# Side-chain requirements of an antibody Fv against a DUF2513 protein

The starting design is an antibody Fv that lies across two helical stretches and an adjoining loop of a DUF2513 domain-containing protein from Cyanobacteriota. All structures and binding effects described here are computed, and none has been measured.

Target: MQLNRNIVQQVLEIAAEQGEAGFEEKDIAHLFGDEYDLVFHLDYLHEKGFITGEFTPGAYAAFAILPEPIHFIRGKITAEGQQYLQGLQQSSEVAMES

Starting design: VH: EVQLVQSGAEVKKPGSSVKVSCKASGGNLRGSIFSWVRQAPGQGLEWMGVIVPITGNTNYAQKFQGRVTITADESTSTAYMELSSLRSEDTAVYYCARGRISDWGMHYWGQGTLVTVSS VL: NFMLTQPHSVSESPGKTVTISCTRSSGSSGRLYVQWYQQRPGSAPTTVIYENDKRPSGVPDRFSGSIDSSSNSASLTISGLKTEDEADYYCQSIDFFKIIFVFGGGTKLTVL

The two are predicted to dock like this:
Amino acid sequence: MQLNRNIVQQVLEIAAEQGEAGFEEKDIAHLFGDEYDLVFHLDYLHEKGFITGEFTPGAYAAFAILPEPIHFIRGKITAEGQQYLQGLQQSSEVAMES
Amino acid sequence: EVQLVQSGAEVKKPGSSVKVSCKASGGNLRGSIFSWVRQAPGQGLEWMGVIVPITGNTNYAQKFQGRVTITADESTSTAYMELSSLRSEDTAVYYCARGRISDWGMHYWGQGTLVTVSS
Amino acid sequence: NFMLTQPHSVSESPGKTVTISCTRSSGSSGRLYVQWYQQRPGSAPTTVIYENDKRPSGVPDRFSGSIDSSSNSASLTISGLKTEDEADYYCQSIDFFKIIFVFGGGTKLTVL
Repeated sequence: MQLNRNIVQQVLEIAAEQGEAGFEEKDIAHLFGDEYDLVFHLDYLHEKGFITGEFTPGAYAAFAILPEPIHFIRGKITAEGQQYLQGLQQSSEVAMES
Repeated sequence: EVQLVQSGAEVKKPGSSVKVSCKASGGNLRGSIFSWVRQAPGQGLEWMGVIVPITGNTNYAQKFQGRVTITADESTSTAYMELSSLRSEDTAVYYCARGRISDWGMHYWGQGTLVTVSS
Repeated sequence: NFMLTQPHSVSESPGKTVTISCTRSSGSSGRLYVQWYQQRPGSAPTTVIYENDKRPSGVPDRFSGSIDSSSNSASLTISGLKTEDEADYYCQSIDFFKIIFVFGGGTKLTVL
């Protein structure tokens, strides 16, 4: 239940629109309930090679009870990410035409 | 050059609905974010809601939840705002505003549409 | 959700500098992202500052924006005041995870 395939597709759609300019946390934050869910998905996409990604280690706030999560800074869609997105869109298009 | 042209003024009775259009020229609609903002006579700006056309995601201010619907038609480059169950307090100028997915600012504003709700 | 508080009015003489404050309510935790809009009577708003401190093309460089994260606030500074700067000014911010946009109540700038 942690990975949402619709959100993966929506992230890649935004990333493709931004192209070489890249995208930041704020451009995709609206797809997620919190930063932990965001980083979980972006780490997955980065591990799969669908995006480049700049992440920074979580920082400890002065009075934080737990370490801050890893923060996603910026990224770009890769050629493999573009191809994966195209496959997702073709599958959705075929299902809708039925 | 980006322009936003809104539909003309409307006079409505309480309990009815209004649908205001906002036609965009210039720029890529998919890379845009559209907000609707209203201003009652003598009052400040009040955000109503937003649509992100590339994903179709919308969100509405709590005050309007259940009464407002915001849509976008990529083929005609037009955003729409529909407000239902109108009451006199809904008398206002309604603006569409366009930003980019990359900065979320309201860089371009339509001319405004006066909606008057009276019996 | 959060609120943005602005002074109701400010005034200053032509040629001087004015600063309009915008304070985000406590309990907000996201990064502060503030836009500023100018609205002259009878006109649609126009953007004078976005992303805290950036000016759109065509906005004079005597308009500047800043934020102070420690005080959870933003400022619009207008130097070299002109009578044409007399307008209402609104700050606006965003909660990106909730897609919530909030306007301040507006500040009436009078140039005397």

Numbering is sequential along each chain. Antibody residues carry the prefix VH or VL, and unprefixed residues belong to the target.

On one helical stretch, VH I54 and VH T55 together cover Q10, E13, I14 and E17, while VH N28 hydrogen-bonds to E17. On the other, VH N57, VH W104 and VL I99 surround H30. VL Y33 and VL F96 rest against K26, VH S102 makes a backbone hydrogen bond with that lysine, and VL R31 forms a salt bridge with E25. VL F97 reaches the target loop around F32.

## The aromatic pair of CDR-L3

The replacement VL F96L alters a phenylalanine that lies against K26 and shares a backbone-to-backbone hydrogen bond with H30. Predicted affinity is lower, and the starting design remains the running best. The variant cannot be placed reliably on the target. Leucine has the same backbone groups, so the loss probably concerns the ring, whose flat face suits a lysine side chain.

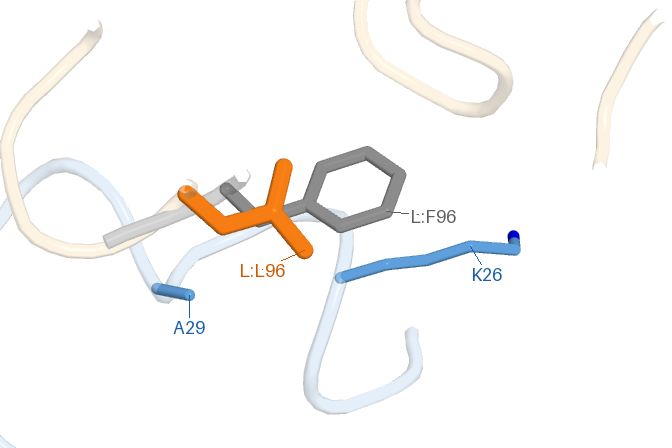
VL F96L is shown near K26 and A29, with the old side chain in gray, the new one in orange and target residues in blue. These views use one predicted model apiece and draw its polar contacts as dashes; the description keeps to bonds found in a majority of the models.

The neighbouring phenylalanine, which contacts A29, F32, D34, E35 and L38, becomes lysine in VL F97K. This is predicted to weaken binding, and the replacement is dropped. Its new contacts are uncertain. Although acidic residues lie nearby, a charged, flexible chain is probably a poor substitute for a ring against alanine, phenylalanine and leucine.

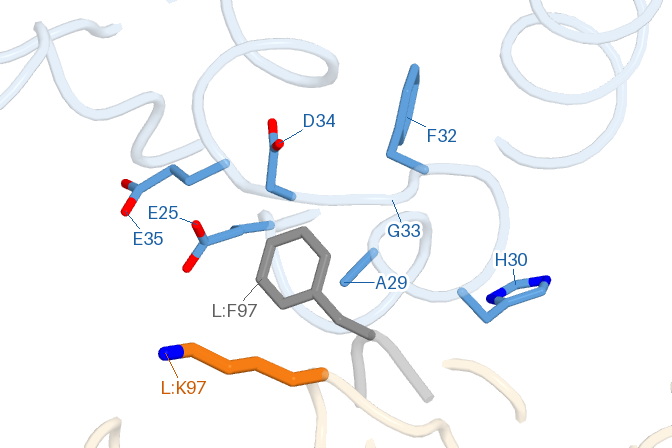
VL F97K is laid onto the earlier design's pose beside A29, F32, D34 and E35.

## CDR-H2 and CDR-H1, facing H30 and E17

VH V52I adds one carbon to a CDR-H2 valine that only grazes H30. Computed binding goes up, making this design the running best. Isoleucine now sits against H30, and VH W104 gains both a hydrogen bond and close contact with D27. The longer side chain may fill a gap beside the histidine and help the tryptophan settle.

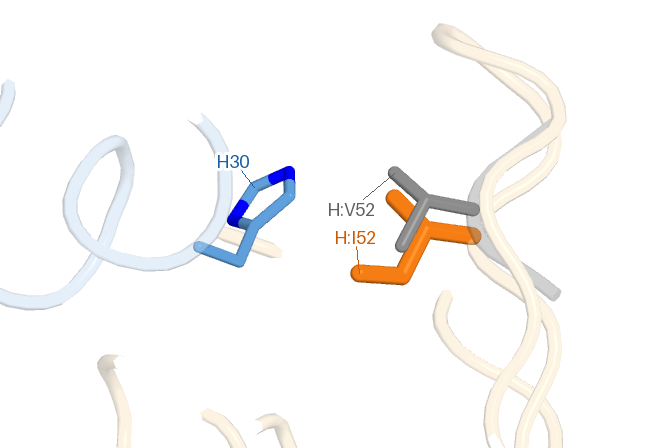
VH V52I is shown beside H30.

In CDR-H1, VH R30Y replaces an arginine in marginal contact with E13 and E17. The change is predicted to be severely damaging and is not kept. No dependable pose emerges. The arginine's slight contacts hardly explain so large an effect, although its positive charge may complement the two glutamates even at a distance.

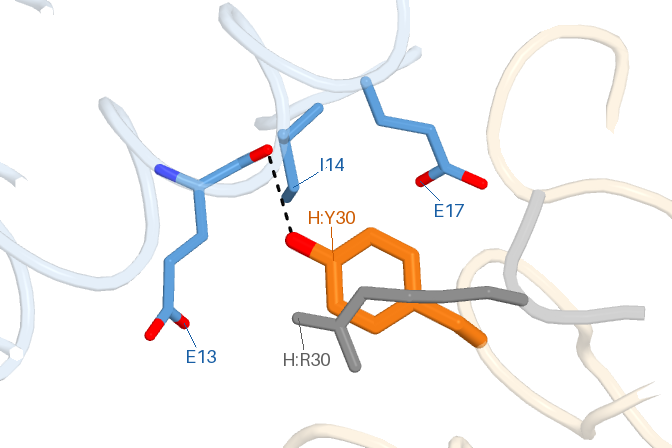
VH R30Y is shown with E13, I14 and E17.

VH G31Y puts a tyrosine at the adjacent position, where glycine just brushes E17. Predicted affinity is far lower, so glycine stays. The model gives no trustworthy placement for this design. There may be too little room for a ring, or the loop may need a backbone shape that glycine adopts most easily.

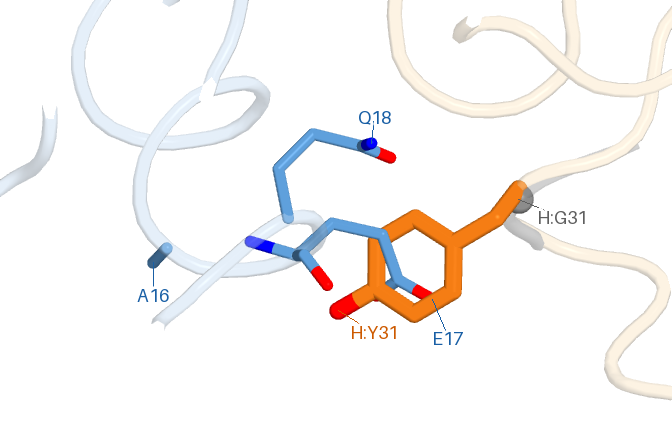
VH G31Y is superimposed on the earlier design's pose near A16, E17 and Q18.

VH N28E changes a CDR-H1 asparagine that, in the running best, has only a faint contact with E17. The replacement is predicted to be advantageous and is carried forward with VH V52I. The glutamate finds no stable partner on the target, while VH N57 gains a hydrogen bond to Q10. Local contacts do not explain the benefit, which may be an indirect effect on loop position.

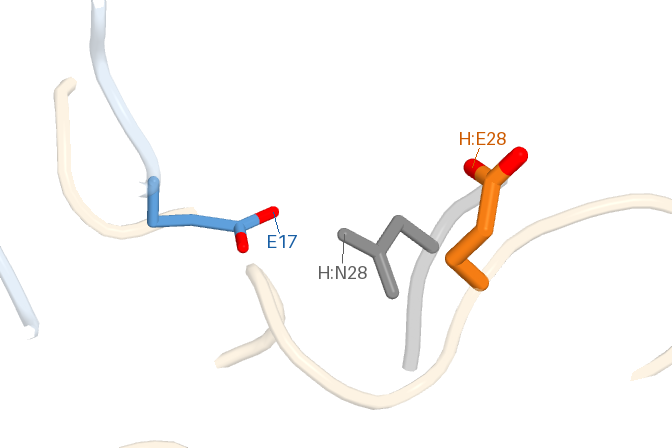
VH N28E is shown relative to E17.

## The heavy-chain loops across both helical stretches

VH W104I exchanges the CDR-H3 tryptophan that hydrogen-bonds to D27 and presses against both D27 and H30. Computed binding goes down sharply, leaving the running best unchanged. The resulting pose is unreliable. Isoleucine has neither the broad surface of the indole ring nor its hydrogen-bond donor, and either loss could matter.

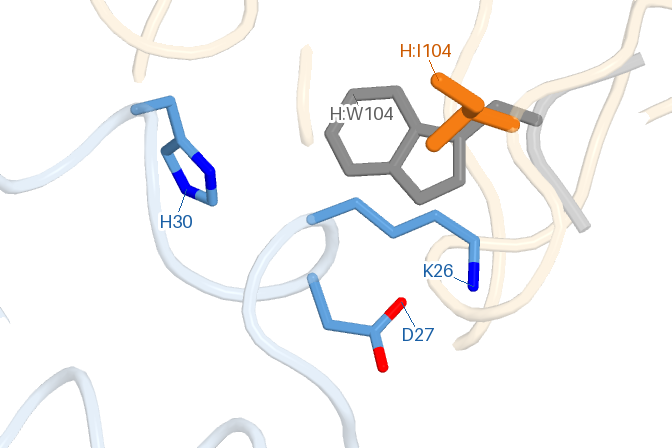
VH W104I is shown among K26, D27 and H30.

In CDR-H2, VH N57G removes the side chain of a residue that hydrogen-bonds to Q10 and leans on H30. This is predicted to diminish binding greatly, and the design is set aside. New contacts cannot be assigned with confidence. Glycine plausibly leaves one side of H30 uncovered and makes the loop more flexible.

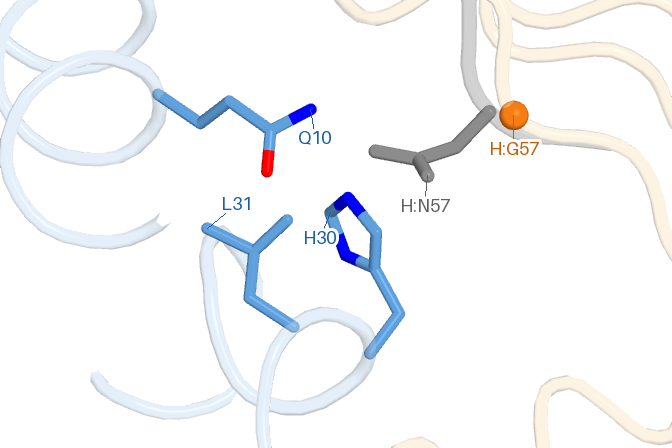
VH N57G is shown with Q10, H30 and L31.

VH G31K places a positive charge at the CDR-H1 glycine that lightly touches E17. Predicted affinity is much lower, and glycine is again retained. Without a credible pose, there is no evidence of a salt bridge to E17. Since tyrosine and lysine fare alike despite their different chemistry, limited space or backbone geometry is the likelier constraint.

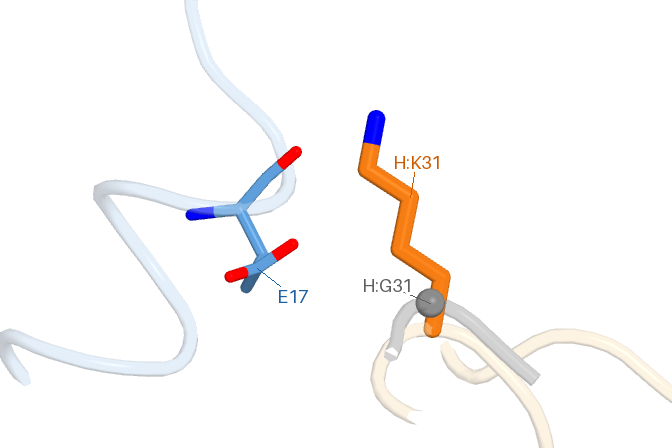
VH G31K is shown next to E17.

VH W104N substitutes a small polar residue for the tryptophan that spans D27 and H30 and hydrogen-bonds to the former. It is predicted to be highly damaging, so tryptophan stays. The complex is too uncertain to interpret. Asparagine can donate a hydrogen bond and isoleucine is hydrophobic, yet neither suffices, suggesting that the size and shape of the indole matter.

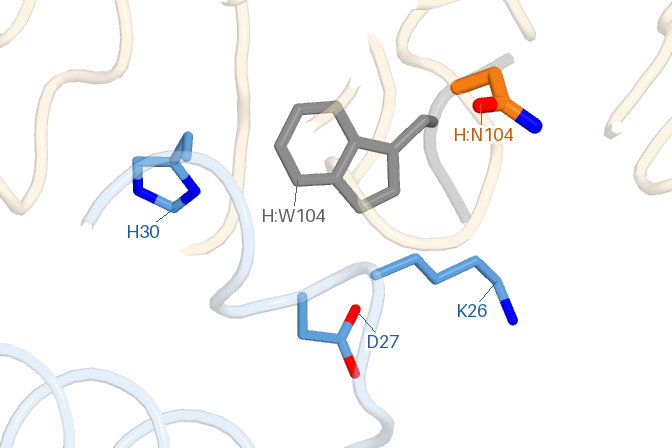
VH W104N is shown against K26, D27 and H30.

## CDR-L3 and CDR-H3 around K26

VL F96L is now made in the design carrying VH V52I and VH N28E, where the phenylalanine still meets K26 and pairs with the H30 backbone. Computed binding goes down steeply, and the replacement is discarded. Once more the pose is unresolved. The heavy-chain changes apparently do not relieve the need for this ring.

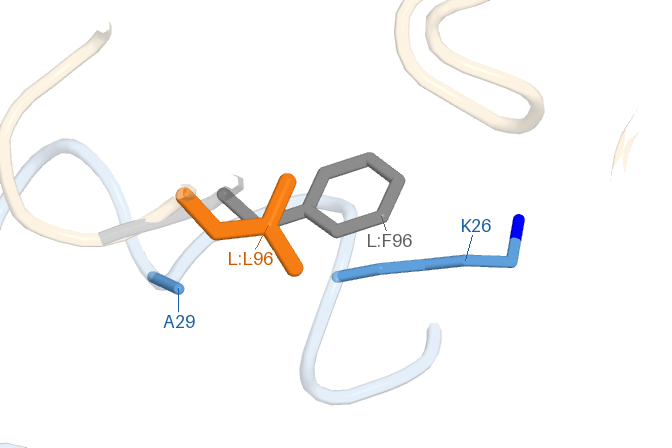
VL F96L is shown beside K26 and A29.

VH S102Y enlarges the CDR-H3 serine that makes a backbone hydrogen bond with K26. The replacement is predicted to weaken binding markedly and is not adopted. No firm binding geometry is obtained. A backbone hydrogen bond requires close approach, which a bulky tyrosine could prevent.

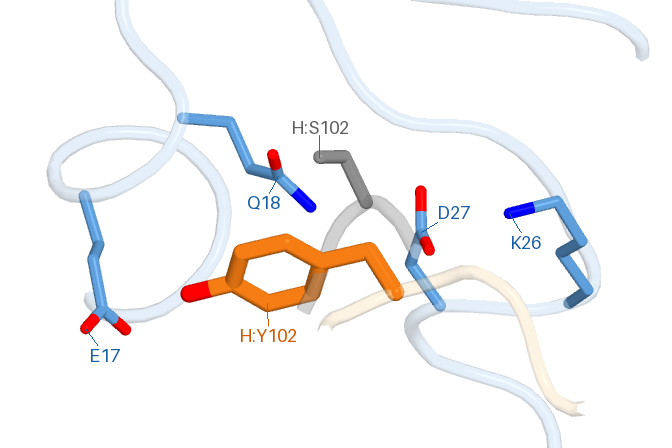
VH S102Y is shown with E17, Q18, K26 and D27.

VL F96W puts a larger aromatic group in place of the phenylalanine that adjoins K26 and bonds to the H30 backbone. Predicted affinity is far lower, and the running best stands. The tryptophan's contacts cannot be established. Taken with the leucine designs, this suggests that the site needs the particular dimensions of phenylalanine, beyond hydrophobic or aromatic character.

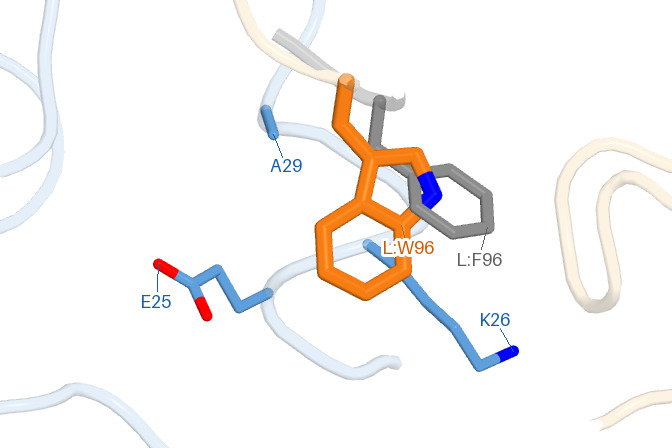
VL F96W is shown near E25, K26 and A29.

## CDR-H2 and CDR-L3, from Q10 to H30

VH T55I replaces the hydroxyl of a CDR-H2 threonine, which rests on Q10 and I14, with an ethyl group. This is predicted to be very damaging, and threonine is kept. The design has no well-defined pose. Both residues branch at the beta carbon, so added bulk or the missing hydroxyl is the probable cause.

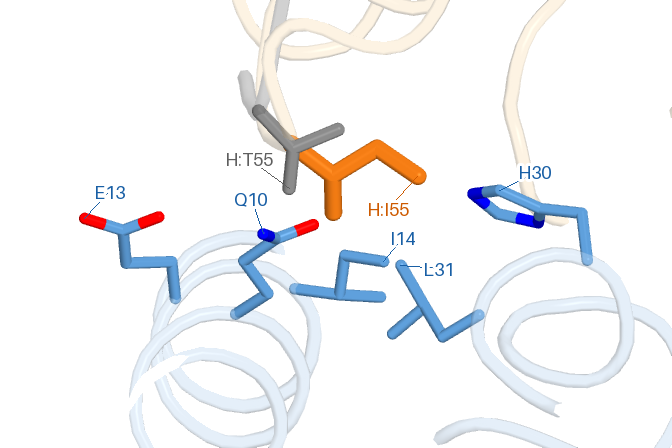
VH T55I is overlaid on the earlier design's pose with Q10, E13, I14, H30 and L31.

VH N57T puts threonine in place of the asparagine that hydrogen-bonds to Q10 and flanks H30. The replacement is predicted to boost binding, and the design becomes the running best. Threonine keeps the H30 contact but gives up the bond to Q10. Nearby, VH T55 gains a backbone hydrogen bond with Q10, a hydrogen bond to H30 and contact with L31. Meanwhile, VH R30 loses contact with E17, VH W104 loses contact with H30, and VL R31 loses a salt bridge with E24. Given the glycine result, a side chain against H30 seems to matter more here than the bond to Q10.

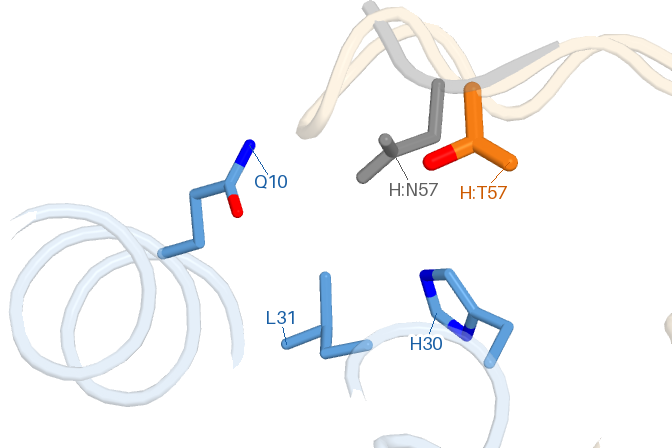
VH N57T is shown among Q10, H30 and L31.

VL I99L moves the branch point of a CDR-L3 side chain that abuts H30. Predicted affinity is higher, and the replacement joins the running best. Leucine maintains the H30 contact and VH W104 regains its own, while VH T55 loses its newly acquired interactions with Q10, H30 and L31. Because the two residues are isomers, the benefit probably comes from a better fit around the histidine.

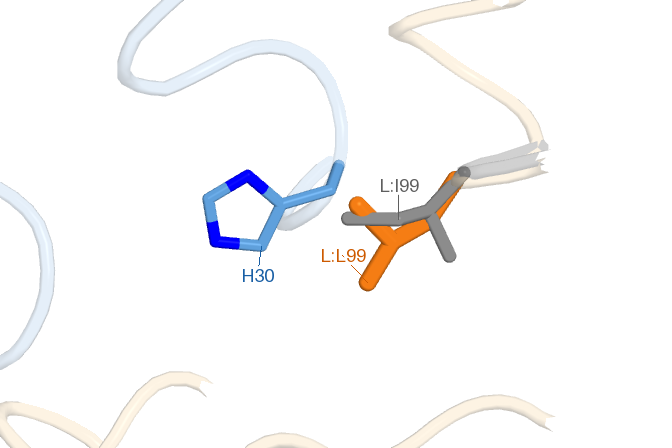
VL I99L is shown beside H30.

## The interface as a whole

The best design overall combines VH N28E, VH V52I, VH N57T and VL I99L, and its predicted affinity is far higher than that of the start.

Final design: VH: EVQLVQSGAEVKKPGSSVKVSCKASGGELRGSIFSWVRQAPGQGLEWMGVIIPITGTTNYAQKFQGRVTITADESTSTAYMELSSLRSEDTAVYYCARGRISDWGMHYWGQGTLVTVSS VL: NFMLTQPHSVSESPGKTVTISCTRSSGSSGRLYVQWYQQRPGSAPTTVIYENDKRPSGVPDRFSGSIDSSSNSASLTISGLKTEDEADYYCQSIDFFKLIFVFGGGTKLTVL

Its interface is modelled with confidence. In this model, VH R30 lies against E17 and forms a salt bridge with it, VH I101 contacts Q18 and D27, and VH S102 makes backbone hydrogen bonds with K26 and D27.

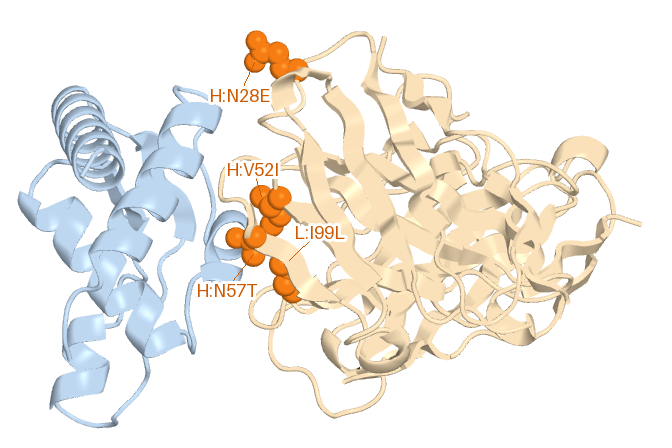
The whole final complex is shown with the target in pale blue, the binder in pale orange and the side chains that differ from the start as orange spheres.

The predictions favor a closely fitted enclosure for H30, built from isoleucine at VH 52, threonine at VH 57, leucine at VL 99 and a tryptophan at VH 104 that also hydrogen-bonds to D27. They favor phenylalanine at VL 96 against K26, and at VL 97 against the patch around F32. Along the helix bearing Q10, I14 and E17, the preferred residues are threonine at VH 55 and arginine at VH 30, with the unvaried VH I54 supplying further contact. Glutamate is favored at VH 28, although it has no steady target partner.

The predictions disfavor large side chains at VH 31 and VH 102, a bulkier nonpolar residue at VH 55, tyrosine at VH 30, glycine at VH 57, and every tested exchange of VH W104, VL F96 or VL F97. On the whole, they reward keeping these aromatic residues and making small adjustments of shape around H30.